Nanobody replacements against a DUF732 protein from Nocardiaceae

The target was a DUF732 domain-containing protein from Nocardiaceae, possibly one domain of a longer chain. The site lay across neighbouring helices and a loop near the N-terminus.

Target sequence: MTTVPPPAPLPPAPPAAGGIDSRSPDRIVADSGERGQRYLAALRVAGIPPTGMDAAEVLYAQGTCEALARGDARSSVLAEFDSVGTAYAQFLPMPADRIAEIYVSTAERTYC

Starting nanobody (VHH): EVQLVESGGGLVQAGGSLRLSCVASGIDLSIYAMAWYRQPPGNERDWVATIAGLYRKYADSVKGRFTVSRDNAKNTLYLQMNSLEPEDTATYYCWDLDNEIWGQGTLVTVSS

In silico complex, binder last:
């Protein structure tokens, strides 16, 4: 016998109103177009496996390109990927700083 | 099992500030696109902010007053809310866009 506590209201999908990033994961990837596809493919070639997080990865590229365009130091951009690199290094045979460099350099080459 | 738990809500006077927290377990939130939504009493859920890597975007109604951030060492997402108005009264939810998981919500009440 299992009782299910009432969860906080859990809408199944984010609402479309309110701003540019109320989009679904599939919509974010679709909106990135050809450069998003090239970026995601280049990540896989460099050794970052597909993990179902394509939308997050596209947004990583967008944020990287915006930061570089506003003049942020590349070293500061890389530092923002330290946690991503550390998380992925737990199951990839490459160091966290190489993973961070892959994300930033791939965005520079294919998305920015 | 992935869980997101919001906290930091409460009663605050107009013009005041609050910082909301969303602690993640079962995932490393640094690799996902994360968002804040809010649901005012008797109204639909509205998007507030999105963060992924260096990417940050805000709804127009909160831009300049709210700041989304994260502390990756604590696996915690934050929403700093300044210059609060009665219209900001809502239950605030964090959302993992990639896994499509909501938190339980934390209530913010802004009195005039």
């Amino acid at each position: 016998m299992t009782t299910v506590p009432p969860p906080a209201p859990l809408p199944p999908a984010p609402p479309a109103a309110g701003g540019i990033d109320s989009r679904s994961p599939d919509r974010i990837v679709a909106d990135s177009g050809e450069r998003g596809q090239r970026y995601l493919a280049a990540l896989r070639v460099a050794g970052i496996p597909p993990t179902g997080m394509d939308a997050a990865e596209v947004l990583y590229a967008q944020g990287t390109c915006e930061a570089l365009a506003r003049g942020d130091a590349r070293s500061s951009v890389l530092a923002e990927f330290d946690s991503v690199g550390t998380a992925y290094a737990q199951f990839l045979p490459m160091p966290a700083d190489r993973i961070a460099e892959i994300y930033v350099s791939t965005a520079e080459r294919t998305y920015c | 099992e992935v869980q997101l738990v919001e906290s930091g809500g409460g009663l605050v006077q107009a013009g005041g500030s609050l910082r909301l927290s969303c602690v993640a377990s079962g995932i490393d939130l640094s690799i996902y696109a994360m968002a804040w939504y809010r649901q005012p009493p008797g109204n639909e859920r509205d998007w507030v902010a999105t963060i992924a890597g260096l990417y940050r975007k805000y709804a127009d109604s909160v831009k300049g007053r709210f700041t989304v951030s994260r502390d990756n060492a604590k696996n915690t997402l934050y929403l700093q809310m300044n210059s609060l108005e009665p219209e900001d009264t809502a239950t605030y939810y964090c959302w993992d866009l990639d896994n499509e998981i909501w938190g339980q919500g934390t209530l913010v009440t802004v009195s005039s």

All structures and binding outcomes here came from computer prediction, and none was measured in an experiment. Residues are numbered sequentially along each chain, not by an antibody scheme.

At the start, the nanobody's CDR1 lay against target Met53, Val84 and Tyr88, while CDR2 covered the helix around target Leu59 and Tyr60. CDR3 reached target Pro25 and Met53, and framework Trp47 met the target loop around Asp21. Each mutant was made from the current lead, initially this starting design, and compared with it.

The first mutant changed Gly53 to Pro in CDR2, where the glycine only grazed target Tyr60. It was predicted to bind worse and was dropped. The proline packed against target Tyr60 and Val84, but neighbouring binder Leu54 lost target Val77. Proline restricts the backbone, which may have cost this loop more than the added packing returned.

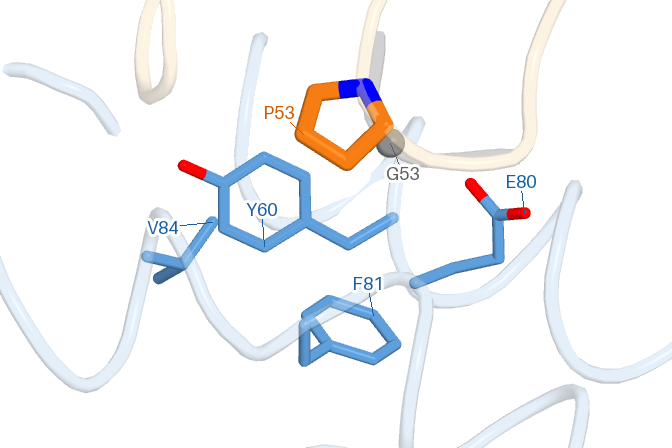
Gly53 to Pro near target Tyr60 and Val84, with the old side chain in gray, the new one in orange and target residues in blue. Throughout, dashed lines are the polar contacts of just the one model drawn; the discussion ignores those that don't recur across predictions.

Leu54 to Phe replaced a CDR2 side chain that rested on target Gly63, Val77 and Glu80. Computed binding went down sharply, and the mutant could not be placed reliably on the target. With no trustworthy contacts to inspect, the cause remained unclear.

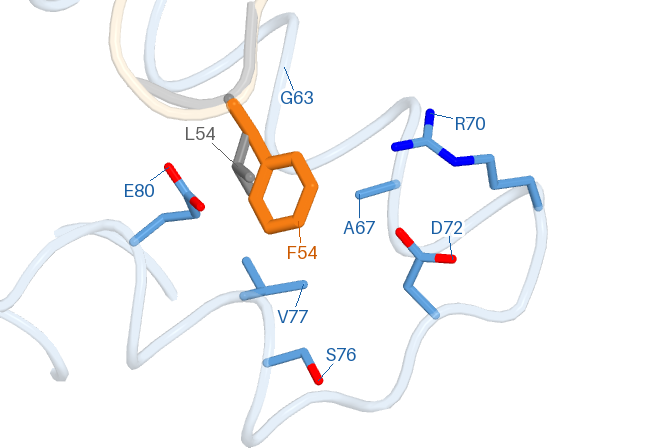
Leu54 to Phe near target Gly63, Val77 and Glu80.

Ala52 to Gly removed a CDR2 methyl group that sat against target Leu59 and Tyr60. This was predicted to weaken binding greatly, and no dependable binding geometry emerged. The methyl probably filled a small hydrophobic space, and glycine may also have loosened the loop.

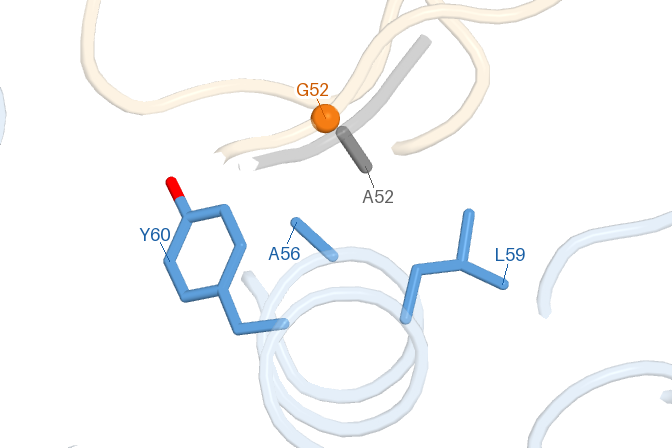
Ala52 to Gly near target Ala56, Leu59 and Tyr60.

Ile31 to Phe in CDR1 was paired with Gly53 to Phe in CDR2. Ile31 packed against target Met53, Val84 and Tyr88 and hydrogen bonded through its backbone to target Tyr60, which Gly53 brushed. The pair was predicted to impair binding severely, leaving the complex uncertain. The added rings may have crowded the surface around target Tyr60, though neither could be blamed individually.

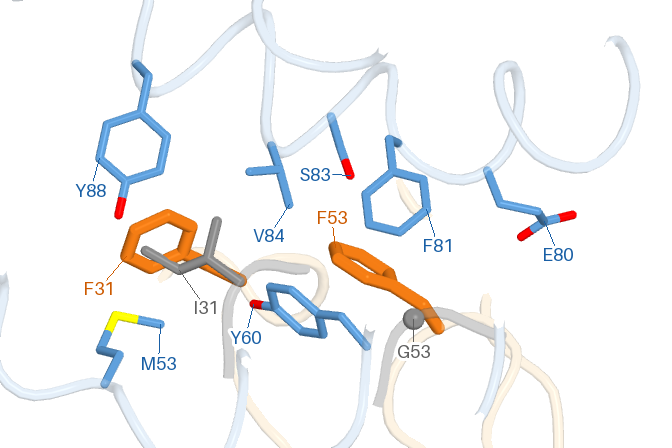
Ile31 to Phe and Gly53 to Phe near target Met53, Tyr60, Val84 and Tyr88.

Thr50 to Ile in CDR2 came with Asp98 to Glu in CDR3. The threonine touched target Asp21, and the aspartate touched target Met53. Computed binding went up, and this mutant became the current lead. Both contacts survived, and Glu98 added a hydrogen bond to the backbone of target Ala56. Binder Trp47 gained one to the backbone of target Asp21, while binder Leu97 drew away from target Pro25 and Ile28. Glutamate's longer reach plausibly helped, but the replacements were not tested apart.

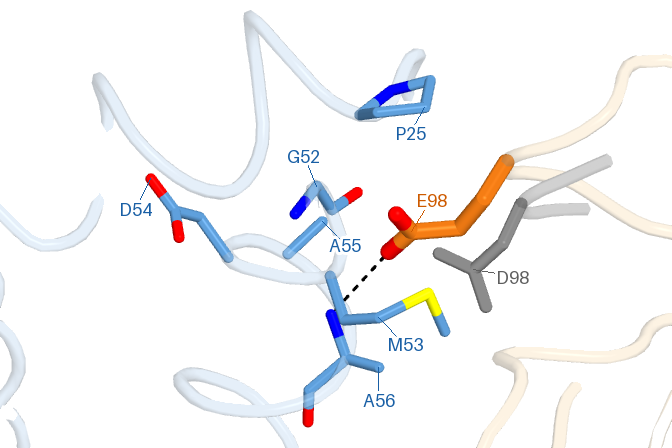
Asp98 to Glu near target Met53, Asp54, Ala55 and Ala56.

Ile31 to Leu altered the branching of a side chain that now lay on target Val84 and Tyr88, with its backbone bonded to target Tyr60. The replacement was predicted to weaken binding and was not kept. Leucine preserved those contacts and also reached target Met53 and Ala87, so the contacts did not explain the decline. Isoleucine's branch next to the backbone may suit the shape of CDR1 better.

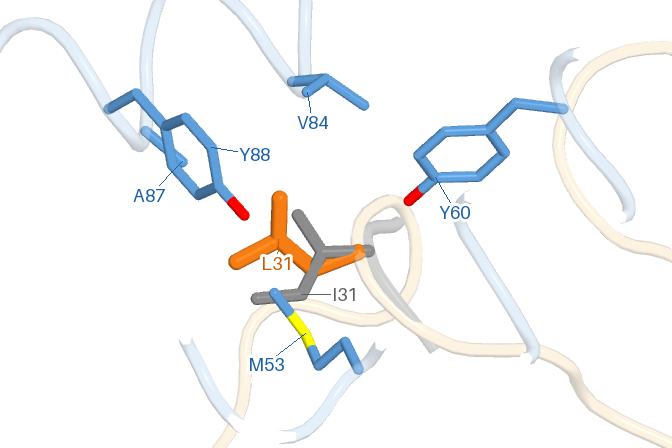
Ile31 to Leu near target Met53, Tyr60, Val84, Ala87 and Tyr88.

Asp28 to Glu in CDR1 was combined with Leu97 to Phe in CDR3. Both old residues made only glancing contact, Asp28 with target Ala87 and Leu97 with target Arg23, Pro25 and Ile28. The mutant was predicted to bind far worse, and its position on the target was unresolved. Such light contacts offered little explanation, and either replacement could have been responsible.

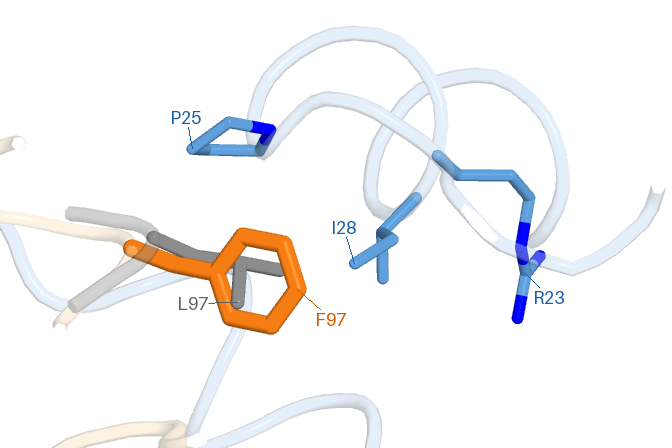
Leu97 to Phe near target Arg23, Pro25 and Ile28.

Tyr55 to Phe in CDR2 was made alongside Trp95 to Ser in CDR3. Tyr55 hydrogen bonded to target Asp21 and packed against it and target Leu59, Gln62 and Gly63, while Trp95 lay on target Pro14. Computed binding fell steeply, with no credible placement of the nanobody. Losing the tyrosine hydroxyl could have broken the bond to target Asp21, but losing the large tryptophan could equally have unsettled the nanobody.

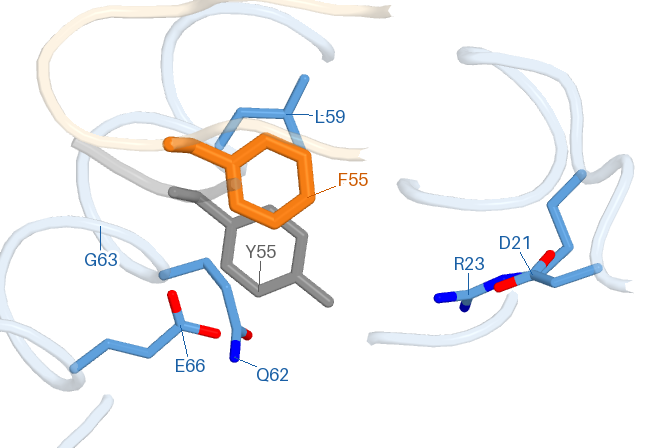
Tyr55 to Phe near target Asp21, Leu59, Gln62 and Gly63.

Ser30 to His changed a CDR1 residue resting on target Ser83. Predicted binding was essentially unchanged, so the current lead stayed. The histidine gave up that contact and only skimmed target Tyr60 and Val84, suggesting that the serine's contact contributed little.

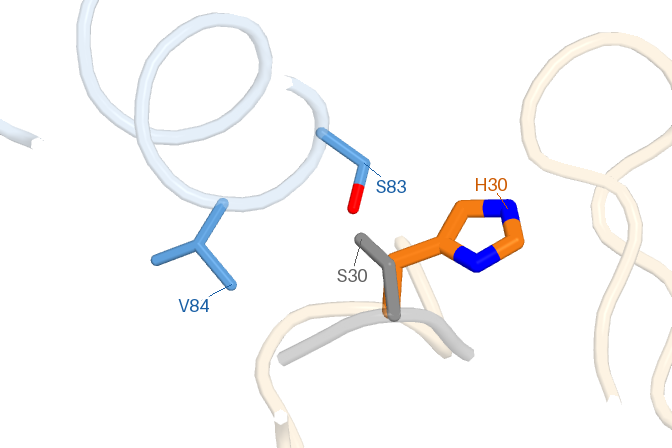
Ser30 to His near target Ser83 and Val84.

Ile31 to Val and Tyr55 to Gly together shortened the side chains that met target Val84 and Tyr88 on one side and target Asp21, Leu59, Gln62 and Gly63 on the other. They were predicted to impair binding greatly. The nanobody shifted on the target, Val31 kept only its backbone bond to target Tyr60, and Gly55 scarcely reached the helix. Binder Trp47 also lost target Asp21 and Ser22. Removing bulk at both positions probably left too little to hold the original orientation.

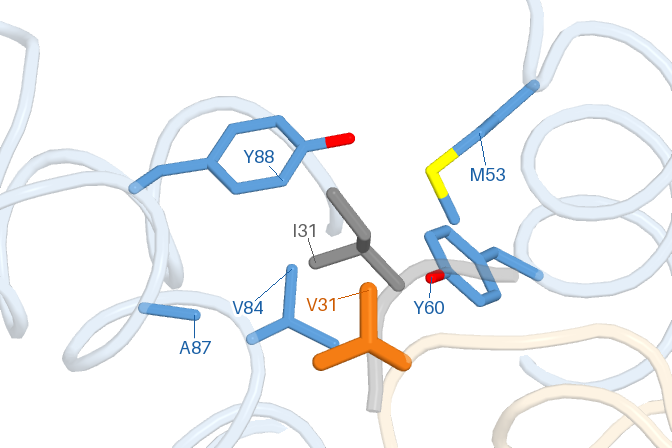
Ile31 to Val near target Tyr60, Val84 and Tyr88.

Another mutant joined Ile31 to Leu with Leu54 to Gly. Ile31 lay on target Val84 and Tyr88, and Leu54 sat against the target helices near Gly63 and Glu80. Computed binding dropped a long way, and the modelled complex was unreliable. Since Leu31 alone had cost less, stripping the side chain from position 54 probably added to the damage.

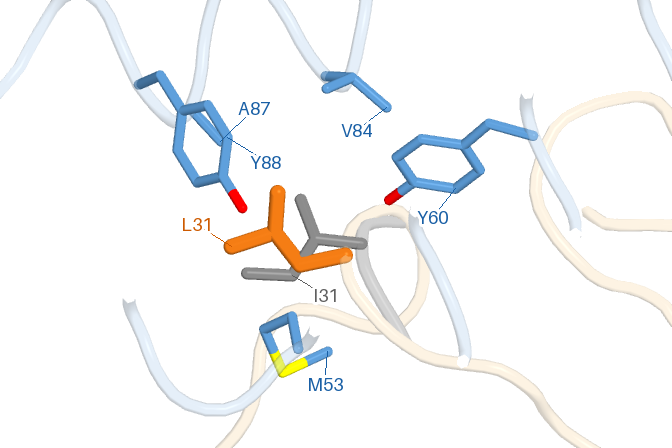
Ile31 to Leu, overlaid on the earlier design's pose, near target Tyr60, Val84 and Tyr88.

Tyr55 to Arg put a positive charge in place of the ring that bonded to target Asp21 and covered target Leu59, Gln62 and Gly63. It was predicted to weaken binding drastically, and no convincing arrangement was found. Although target Asp21 and Glu66 offered negative charge nearby, a flexible arginine probably could not reproduce tyrosine's combination of flat packing and a well-placed hydroxyl.

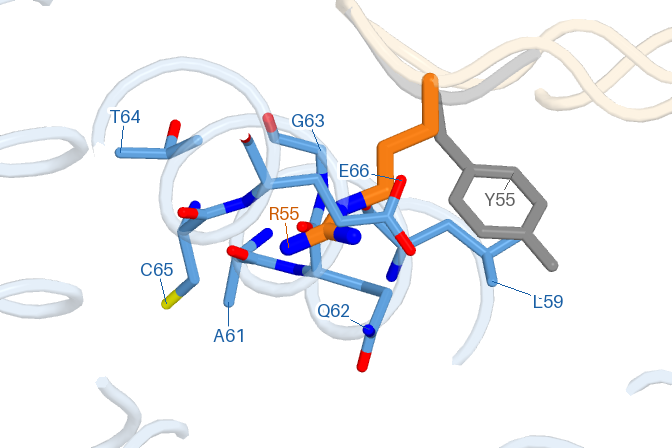
Tyr55 to Arg, overlaid on the earlier design's pose, near target Leu59, Gln62, Gly63 and Glu66.

Tyr32 to Asp in CDR1 accompanied Ile50 to Tyr in CDR2. The old residues packed against target Met53 and Asp21, respectively. This mutant was predicted to bind much worse and had no well-defined position on the target. A carboxylate is a poor partner for methionine, and a tyrosine may have crowded the target loop, but the two effects could not be separated.

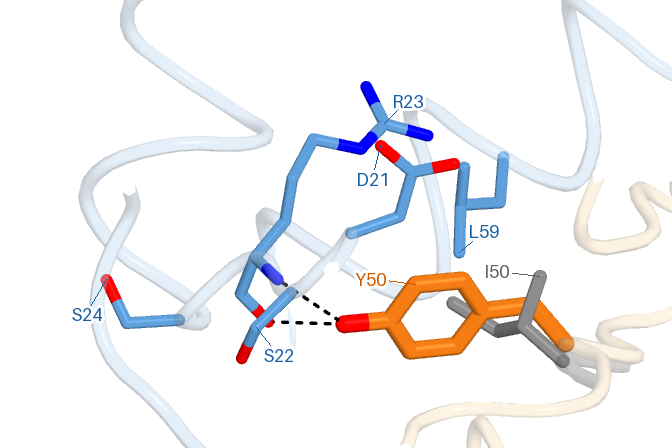
Ile50 to Tyr near target Asp21, Ser22, Arg23 and Leu59.

Tyr32 to His was tried with Leu97 to Ile. Tyr32 lay on target Met53, and Leu97 was only loosely in touch with target Arg23, Pro25 and Ile28. The pair was predicted to improve binding, and both were carried into the current lead. His32 kept a ring against target Met53, while Ile97 settled onto target Pro25. That closer hydrophobic fit may have helped, although the histidine could also have contributed.

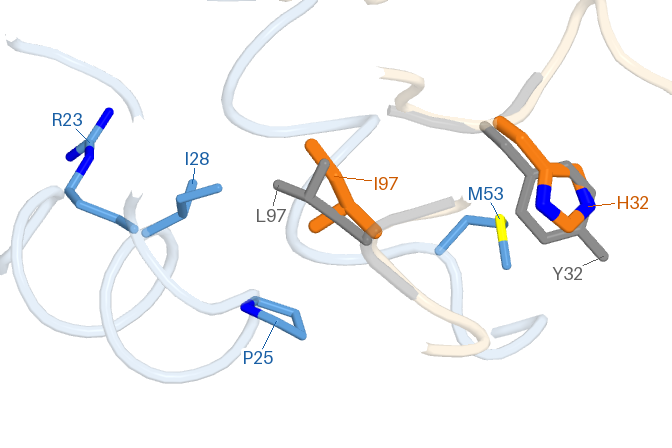
Tyr32 to His and Leu97 to Ile near target Arg23, Pro25, Ile28 and Met53.

Ile31 to Trp enlarged the side chain on target Val84 and Tyr88, while Tyr55 to Thr shrank the one spanning target Asp21 and the helix at Leu59. Computed binding went down heavily. The tryptophan extended to target Met53 and Ala87, and the threonine hydrogen bonded to the backbone of target Leu59 and Gly63. However, the nanobody moved, and both position 55 and binder Trp47 lost target Asp21. Release of that loop was a plausible cause, though either replacement might have driven the movement.

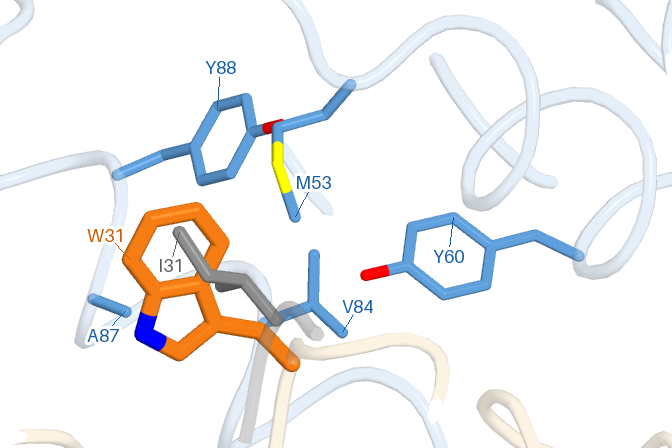
Ile31 to Trp near target Met53, Val84, Ala87 and Tyr88.

Ile97 to Phe introduced a ring where the isoleucine met target Pro25. On its own, it was predicted to impair binding markedly. The ring touched target Pro25 and Ile28, but adjacent binder Glu98 lost its packing on target Ala55 and a hydrogen bond to that residue's backbone. The extra bulk may have displaced CDR3, which would also fit the earlier mutant containing Phe97.

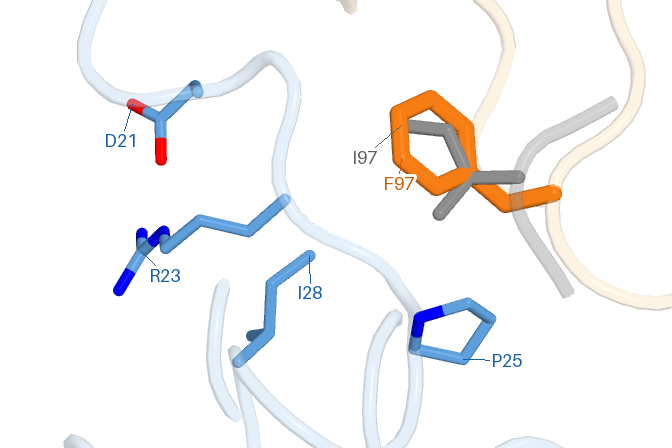
Ile97 to Phe near target Arg23, Pro25 and Ile28.

Ser30 to Pro returned to the CDR1 position beside target Ser83. It was predicted to strengthen binding and joined the current lead. Proline kept that contact, while binder Ile31 traded target Val84 for Met53 and Ala87, and binder Leu54 lost target Val77. Given that histidine had made no difference here, the benefit may have come from proline holding CDR1 in a suitable shape.

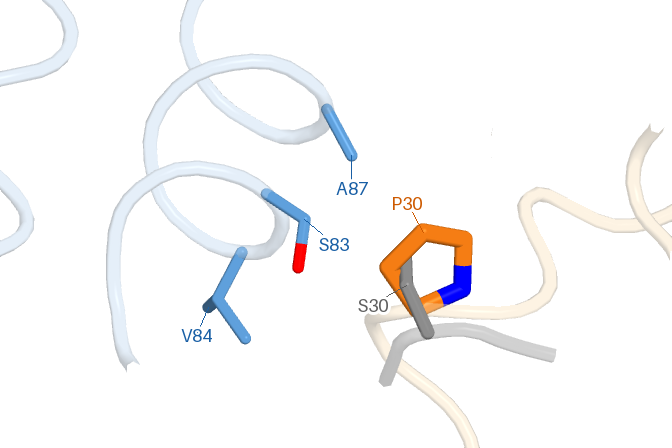
Ser30 to Pro near target Ser83, Val84 and Ala87.

Leu54 to Tyr replaced a side chain now lying against target Gly63, Thr64, Glu80 and Phe81. Computed binding stayed about level, and leucine was retained. The tyrosine packed against target Ala67, Val77 and Glu80 and hydrogen bonded to target Asp72. A ring could therefore be accommodated here. The contrast with phenylalanine might reflect the hydroxyl finding a partner, or the other replacements acquired since then.

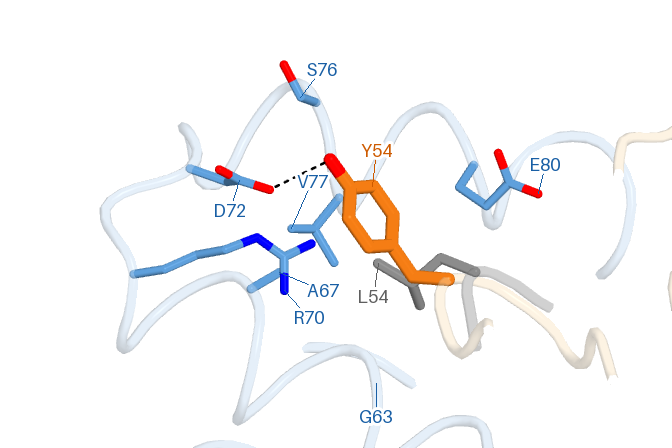
Leu54 to Tyr near target Ala67, Asp72, Val77 and Glu80.

The best design overall carried Ser30 to Pro, Tyr32 to His, Thr50 to Ile, Leu97 to Ile and Asp98 to Glu. It was predicted to bind far better than the starting nanobody, and its interface was modelled with confidence.

Final sequence: EVQLVESGGGLVQAGGSLRLSCVASGIDLPIHAMAWYRQPPGNERDWVAIIAGLYRKYADSVKGRFTVSRDNAKNTLYLQMNSLEPEDTATYYCWDIENEIWGQGTLVTVSS

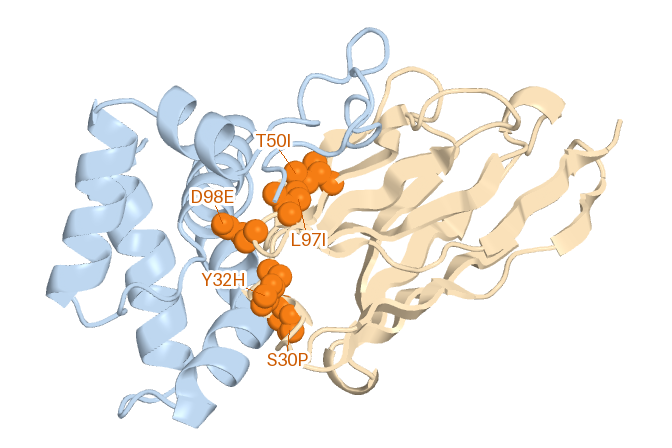
The whole final complex, with the target in pale blue, the binder in pale orange and side chains that differ from the start as orange spheres.

Against this target, the predictions favored a closely fitted CDR2. That meant a small alanine at 52 against target Leu59 and Tyr60, glycine at 53, leucine or tyrosine at 54, and tyrosine at 55 linking target Asp21 to the helix. Binder Trp47 and Ile50 also met target Asp21, and binder Lys57 formed a salt bridge with target Glu66, though Trp47 and Lys57 were never varied.

In CDR1, the predictions favored proline at 30, isoleucine at 31 near target Tyr60 and Tyr88, and a ring at 32 against target Met53. In CDR3, they favored isoleucine at 97 on target Pro25 and glutamate at 98 reaching the backbone of target Asp54, Ala55 and Ala56. The support for His32, Ile50, Ile97 and Glu98 over the starting residues came from paired replacements.

The replacements to avoid, on these predictions, were leucine at 31, glycine at 52, proline at 53, arginine at 55, and phenylalanine at 97 or, at least in the starting design, at 54. Every mutant lacking Tyr55 was predicted to bind far worse, although most carried a second replacement. Several side chains touched more of the target yet lowered computed binding, so fit and loop shape appeared to matter more than added contact.